# Mutating a nanobody against a bacterial PIN domain-containing protein

Our target was a bacterial PIN domain-containing protein: MTRYVVDAGVVLRLAAEGVVVGGDDELLAPTLVRSQTLSLLHEAVQRGDLTAGEGRERLTAVNAVLQRTRLLGDAVLRRTAWDLATRLGWASTYDAEYLALTRLQGDAFVTLDPELARRAADEVTTAPYEALG

Our starting nanobody, numbered sequentially rather than by an antibody scheme, was: QVQLQESGGGLVQAGGSLRLSCAASGSVSSLNNVGWYRQAPGKQRELVAHSLSSGKLIYADSVKGRFTISRDNAKNTVYLQMNSLKPEDTAVYYCNADQRLANGEMYRYWGQGTQVTVSS

Predicted starting complex, target first:
């Protein structure tokens, strides 16, 4: 059983491609991922990357992925993310929440952002998107 | 405290092979994920391969089919077999390991690196 922490971009891609993660693997994310995926999807519709109808279909698929994802947002996660962002000199704690969750409960962090993956590798094990399929 | 020491690097012609070893010593009970990263001059460190505690093997696309990671838990050693080497594989190769303790704390260790140089 492998516990993958996934960010919003990965959730969106899993939804778009219809990827079903294997039954021995577990997806984890901070509760923040719900708000991030919603906003990113709506932004894609507003800039014309998706029609309104396509956006609604994709939202249903995103929600299905999130239903299969264990979402965490407790006080320990928040404190760990705060301390991590401080140590790394990051102004925002958003990316630090994903890394903190990986350190606390995950086996590997998955992101489509190559800069984040590179920076995360000093703190956590990372895996490419293809590990999920 | 865990110490990681890489060995097996060197100069090899394109198309050749090398096998890297990484020996772990110190408080080595229950290392979890182990892996290899590399860094070429002027570039950022990048993933090469991981052996996850679950038994899954993960490879960067650039090395799939050419490189094989393996581990011997009894010897606390991880290996990287590198075949069909290309000049683009020239880098310092770093061993990496995670250790998650029973109290929930997680530590991440790095070796000092071993140079691999692939000449045309």
């Amino acid at each position: 059983m492998t516990r993958y922490v996934v960010d919003a971009g990965v959730v969106l891609r899993l939804a778009a491609e219809g990827v079903v993660v294997g039954g021995d693997d577990e997806l984890l994310a901070p509760t923040l991922v719900r708000s991030q995926t919603l906003s990113l999807l709506h932004e894609a519709v507003q800039r014309g990357d998706l029609t309104a109808g396509e956006g609604r279909e994709r939202l249903t698929a995103v929600n299905a992925v999130l239903q299969r994802t264990r979402l965490l947002g407790d006080a320990v996660l928040r404190r760990t993310a705060w301390d991590l962002a401080t140590r790394l000199g990051w102004a925002s704690t958003y990316d630090a929440e994903y890394l903190a969750l990986t350190r606390l409960q995950g086996d590997a962090f998955v992101t489509l952002d190559p800069e984040l993956a590179r920076r995360a590798a000093d703190e956590v094990t990372t895996a490419p998107y293809e590990a999920l399929g | 405290q865990v110490q990681l020491q890489e060995s097996g690097g060197g100069l090899v012609q394109a198309g050749g092979s090398l096998r890297l070893s990484c020996a772990a010593s110190g408080s080595v009970s229950s290392l979890n994920n182990v892996g290899w990263y590399r860094q070429a001059p002027g570039k950022q460190r990048e993933l090469v391969a991981h052996s996850l505690s679950s038994g899954k093997l993960i490879y960067a696309d650039s090395v799939k089919g050419r490189f094989t990671i393996s581990r011997d838990n009894a010897k606390n050693t991880v290996y990287l077999q590198m075949n069909s080497l290309k000049p683009e594989d020239t880098a310092v190769y770093y061993c990496n390991a995670d250790q998650r303790l029973a109290n929930g704390e997680m530590y991440r260790y790095w070796g000092q690196g071993t140079q691999v140089t692939v000449s045309s």

Every structure and every effect on binding described here was predicted by computation, not measured.

1. We begin with R108Y, in the nanobody's CDR3. What happened to predicted binding was that it fell sharply. Arg108 had hydrogen-bonded to the target's Thr125 and to the backbone of Ala121 and Val124, while lying against Glu123 and Val124. With tyrosine, no reliable complex emerged, perhaps because a rigid ring could not replace arginine's long reach and multiple hydrogen-bond donors. The starting nanobody remained the working design.

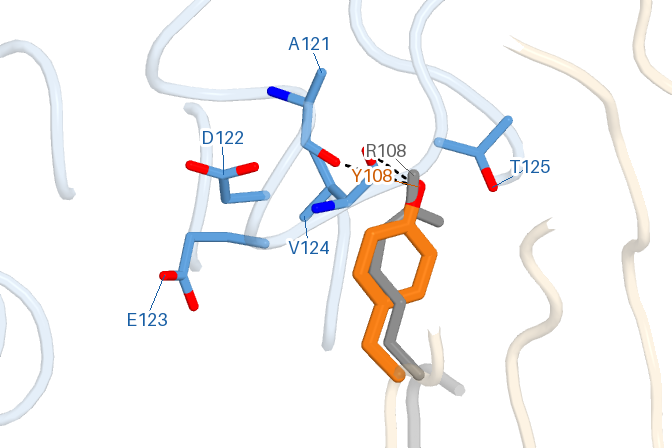
R108Y beside target residues Ala121 to Thr125, with the old side chain in gray, the new one in orange and the target in blue. Here and below, any dashes link polar atoms that lie close in one sampled model; the description keeps to bonds found in a majority of the models.

2. Introducing Y59L, in CDR2, left predicted binding essentially intact. Tyr59 had only grazed the target's Pro128, and leucine made no lasting contact, which suggested a peripheral position. The nanobody's His50 lost its hydrogen bond to the backbone of target Thr126, at no evident cost. The mutation was not kept.

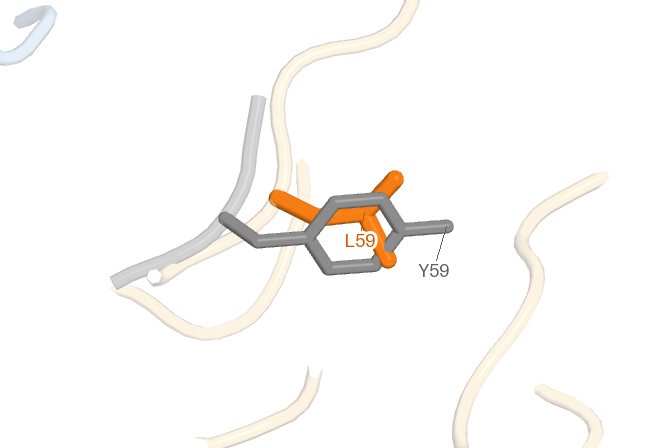
Y59L, with no target residue near enough to be drawn.

3. The S54Y mutant, also in CDR2, seemed in the prediction to bind far less strongly than the working design. Ser54 had sat against the target's Thr2 and hydrogen-bonded to it, whereas the mutant could not be placed with confidence. Tyrosine also has a hydroxyl, but probably carried it too far out, on a ring too large for the space. Serine stayed.

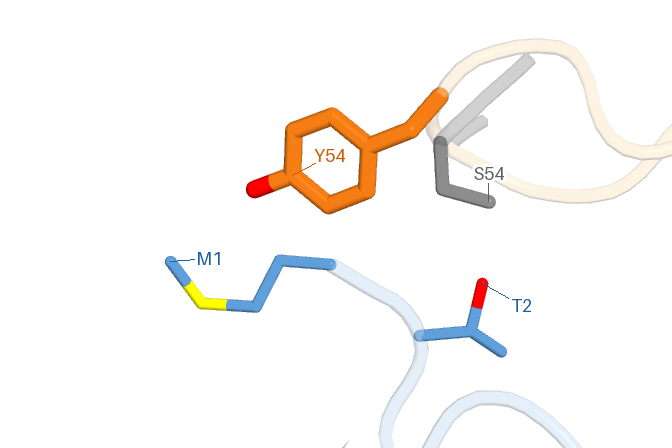
S54Y beside the target's Met1 and Thr2.

4. The L101G mutant, in CDR3, was expected to show stronger binding than the working design. Neither leucine nor glycine held a contact with the target, but the neighboring Arg100 gained a salt bridge to target Asp107, while also nearing the like-charged target Arg3. In CDR2, Lys56 gave up its salt bridge to target Asp25 and replaced Ile58 against target Ala131, and His50 slipped off target Thr125. Glycine's flexibility may have let the loop resettle, though these mixed changes gave no clear explanation. L101G was carried forward.

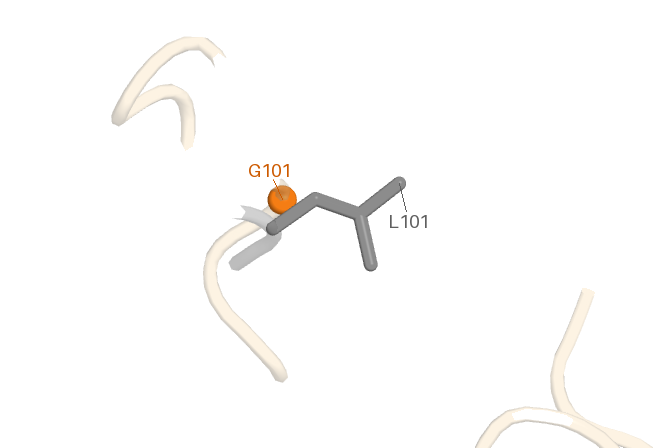
L101G, with no target residue close enough to appear.

5. Next came M106K, in CDR3, and what happened to computed binding was that it went up. Like methionine, lysine lay against the target's Arg103 and shared a backbone-to-backbone hydrogen bond with it. It traded packing against target Asp107 for a hydrogen bond to the backbone of target Gly106, so an amine tip plausibly suited this polar spot. The nanobody's Arg100 lost its own bond to that glycine but moved away from target Arg3. Its Asn33 and Tyr37 gained hydrogen bonds to target Thr125 and Thr126, respectively, and its His50 returned to Thr125. M106K joined the working design.

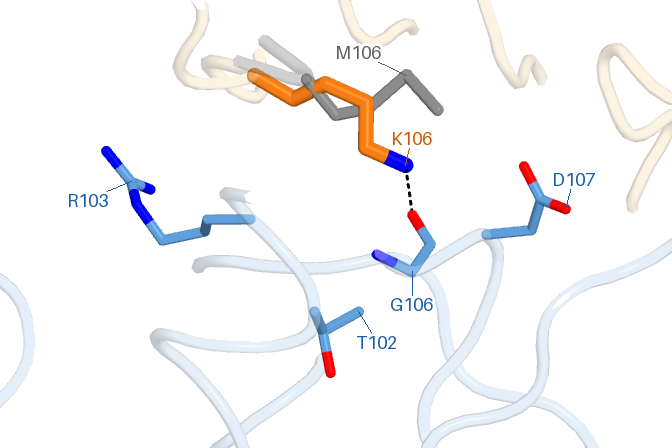
M106K beside the target's Thr102, Arg103, Gly106 and Asp107.

6. Introducing R108Y, now alongside L101G and M106K, greatly lowered predicted binding. Arg108 had retained its hydrogen bonds and lay along the target from Asp122 to Thr125. Tyrosine again yielded no trustworthy arrangement, so the other CDR3 mutations had apparently not made arginine dispensable, and it stayed.

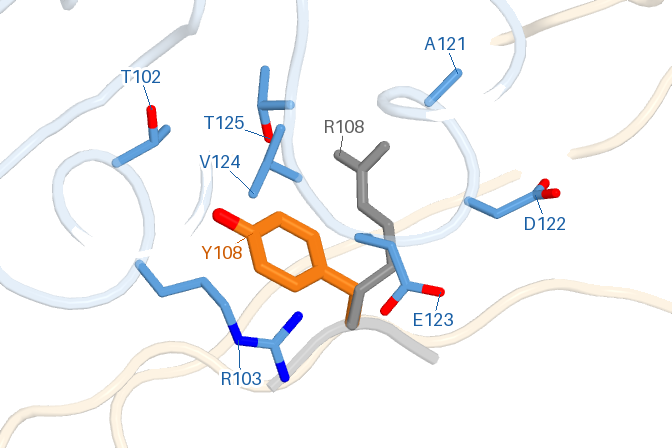
R108Y with the target's Thr102, Arg103 and Ala121 to Thr125.

7. The R108W mutant appeared, as modelled, to bind much less strongly than the working design, and was set aside. Its position on the target was uncertain. Tryptophan offered a broad surface and a ring NH, but presumably could not reproduce arginine's bonds to the backbone carbonyls where the target's helix ended, around Ala121 and Val124.

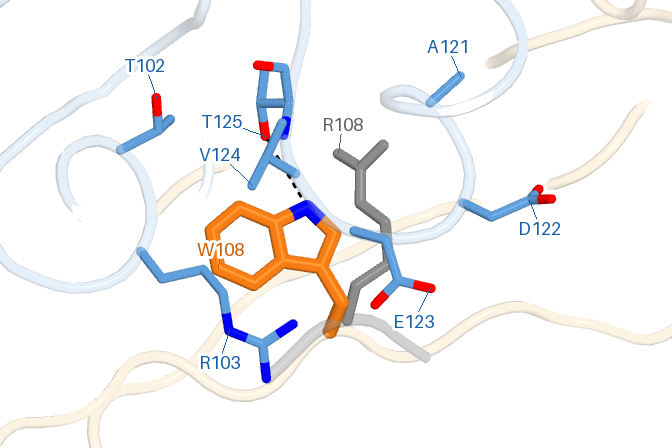
R108W with the target's Thr102, Arg103 and Ala121 to Thr125.

8. The K106W mutant was predicted to show far weaker binding than the working design. Lysine had run alongside target Arg103 and reached the backbone of target Gly106, while tryptophan gave no dependable complex. Since methionine had also been accommodated, the likelier problem was bulk and rigidity rather than the loss of charge alone. Lysine was retained.

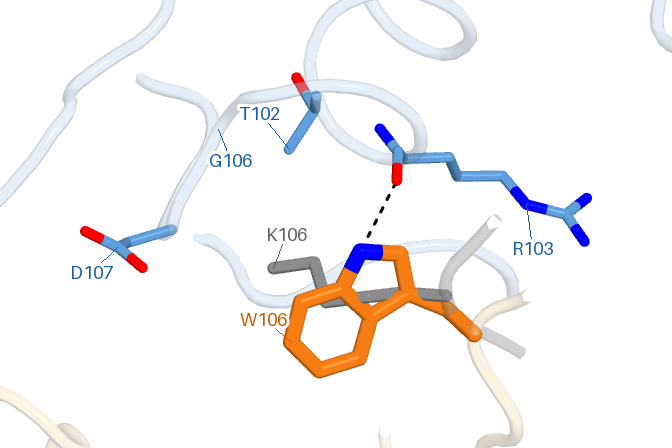
K106W beside the target's Thr102, Arg103, Gly106 and Asp107.

9. With R108G, what happened to modelled binding was that it dropped steeply. Glycine removed the side chain that had gripped the target from Ala121 to Thr125, and no convincing binding mode remained. Crowding alone therefore could not account for this position: small and large replacements alike seemed to lack arginine's combination of reach, charge and hydrogen bonding. The mutation was discarded.

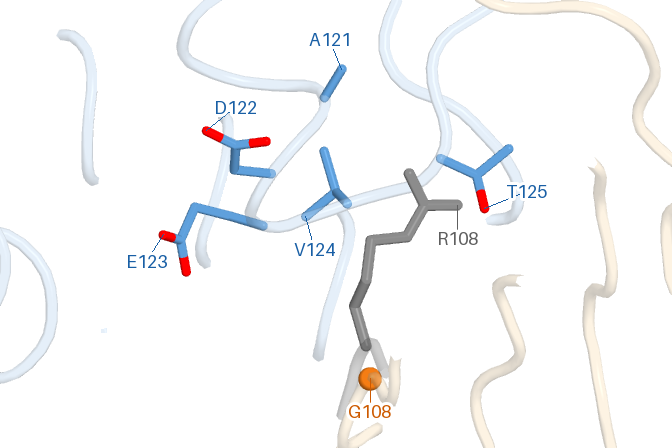
R108G beside target residues Ala121 to Thr125.

10. Introducing N33D, in CDR1, lowered predicted binding. Asn33 had hydrogen-bonded to the backbone of target Asp107, and both touched and bonded to target Thr125. Aspartate kept the Thr125 bond but, lacking the amide donor, lost the backbone bond and put a negative charge near Asp107, which probably explained the decline. Elsewhere, the nanobody's Lys106 picked up a bond to that backbone, while its Gln44 lost one to target Arg118. Asparagine stayed.

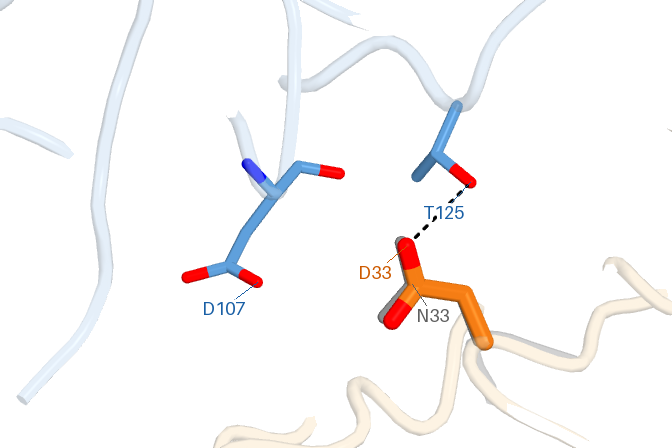
N33D beside the target's Asp107 and Thr125.

11. The D98S mutant, in CDR3, seemed by computation to bind less strongly than the working design. Asp98 had hydrogen-bonded to target Thr125, and the shorter serine made no persistent contact. The nanobody's Arg108 also lost its bond to Thr125 and its contact with target Asp122, and its Glu105 came away from target Arg103. Aspartate may thus have helped organize the loop, and it was kept.

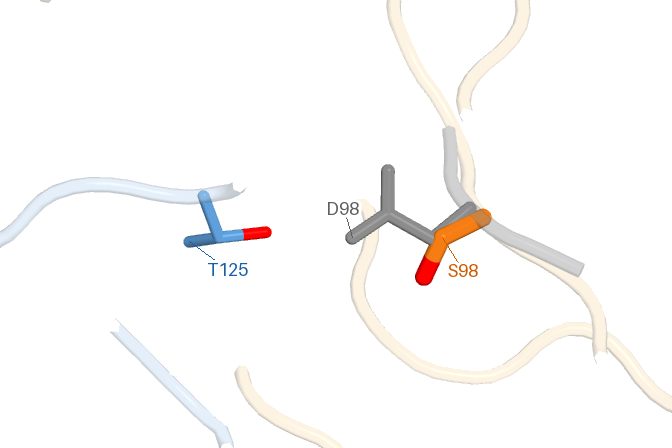
D98S beside the target's Thr125.

12. The N33K mutant was expected to show much weaker binding than the working design, and was not adopted. A positive charge might have looked attractive near target Asp107, yet no credible complex formed. Taken with N33D, this suggested that the site beside target Asp107 and Thr125 preferred a compact, neutral amide to either charge.

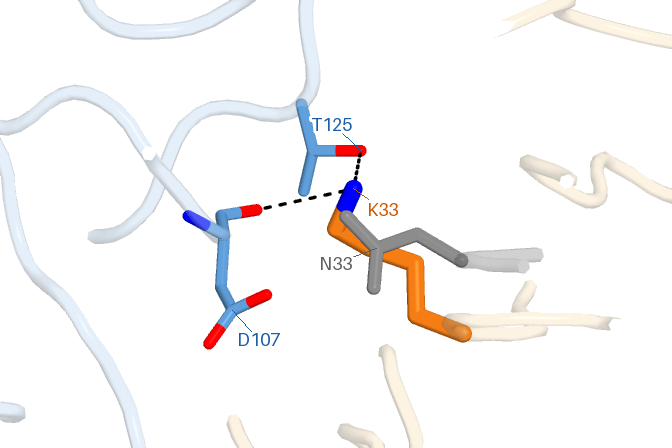
N33K beside the target's Asp107 and Thr125.

13. With I58Y, in CDR2, what happened to predicted binding was that it rose. Isoleucine had rested against the target's Ala127 and Pro128, whereas tyrosine rested on Pro128 alone. The nanobody's His50 shifted from target Thr125 to Ala127, and its Lys56 exchanged a hydrogen bond to the backbone of target Ala131 for a renewed salt bridge with target Asp25. Aromatic rings often pair well with proline, so that pairing, the salt bridge or both may have helped. I58Y entered the working design.

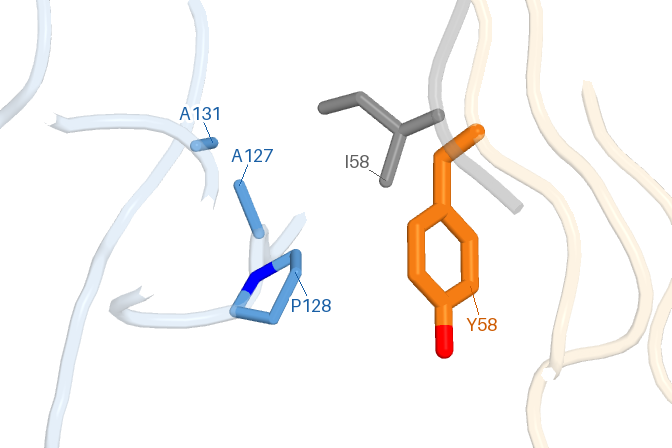
I58Y beside the target's Ala127, Pro128 and Ala131.

14. Introducing S53Q, in CDR2, left computed binding about where it was. Serine had merely brushed the target's Asp107, and the longer glutamine found no steady partner, so there was apparently little to lose and nothing gained. The working design was unchanged.

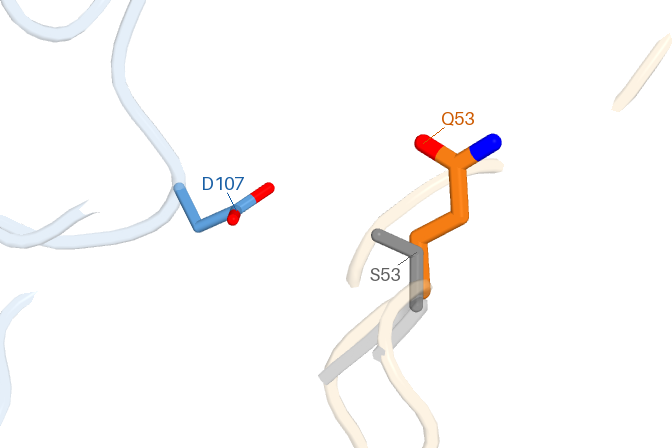
S53Q beside the target's Asp107.

15. The L52V mutant, in CDR2, appeared in the prediction to bind far less strongly than the working design. Leucine had lightly touched the target's Thr2, Ala108 and Thr125, and valine was similarly marginal against Thr2, Asp107 and Thr125. The nanobody's His50, Ser53 and Lys56 even gained contacts, so the interface did not explain the loss. Leucine stayed.

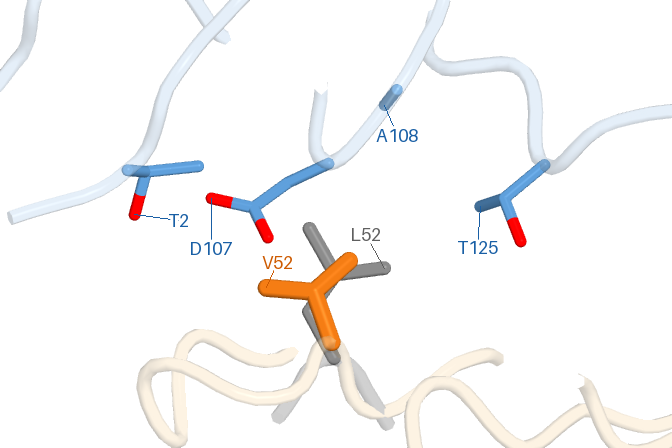
L52V beside the target's Thr2, Asp107, Ala108 and Thr125.

The best design overall carried L101G, M106K and I58Y, had a confidently modelled interface, and was predicted to bind far better than the starting nanobody.

Its sequence was: QVQLQESGGGLVQAGGSLRLSCAASGSVSSLNNVGWYRQAPGKQRELVAHSLSSGKLYYADSVKGRFTISRDNAKNTVYLQMNSLKPEDTAVYYCNADQRGANGEKYRYWGQGTQVTVSS

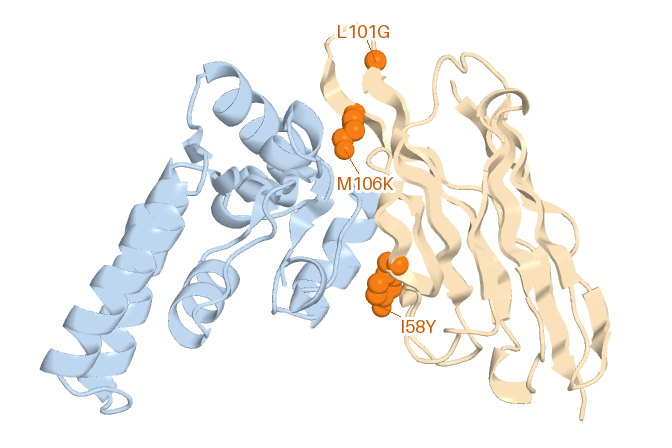
The whole final complex, with the target in pale blue, the nanobody in pale orange and the side chains that differ from the start as orange spheres.

So what did this target want from a binder? The predictions favored polar side chains that reached its backbone and its Thr125. On the nanobody, that meant arginine at 108 along target Ala121 to Thr125, neutral asparagine at 33, and aspartate at 98. They also favored a slender lysine at 106 beside target Arg103 and Gly106, a small serine at 54 against target Thr2, and tyrosine at 58 on target Pro128. Glycine at 101 and leucine at 52 were preferred despite little or no direct contact. Salt bridges from the nanobody's Arg45, Lys56 and Glu105 to the target's Asp122, Asp25 and Arg103, respectively, also featured in the final interface, though no mutant tested them directly.

The substitutions at nanobody positions 53 and 59 made little difference. What the predictions argued against was replacing Arg108, putting bulky rings at 54 or 106, placing either charge at 33, and shortening the side chains at 52 or 98.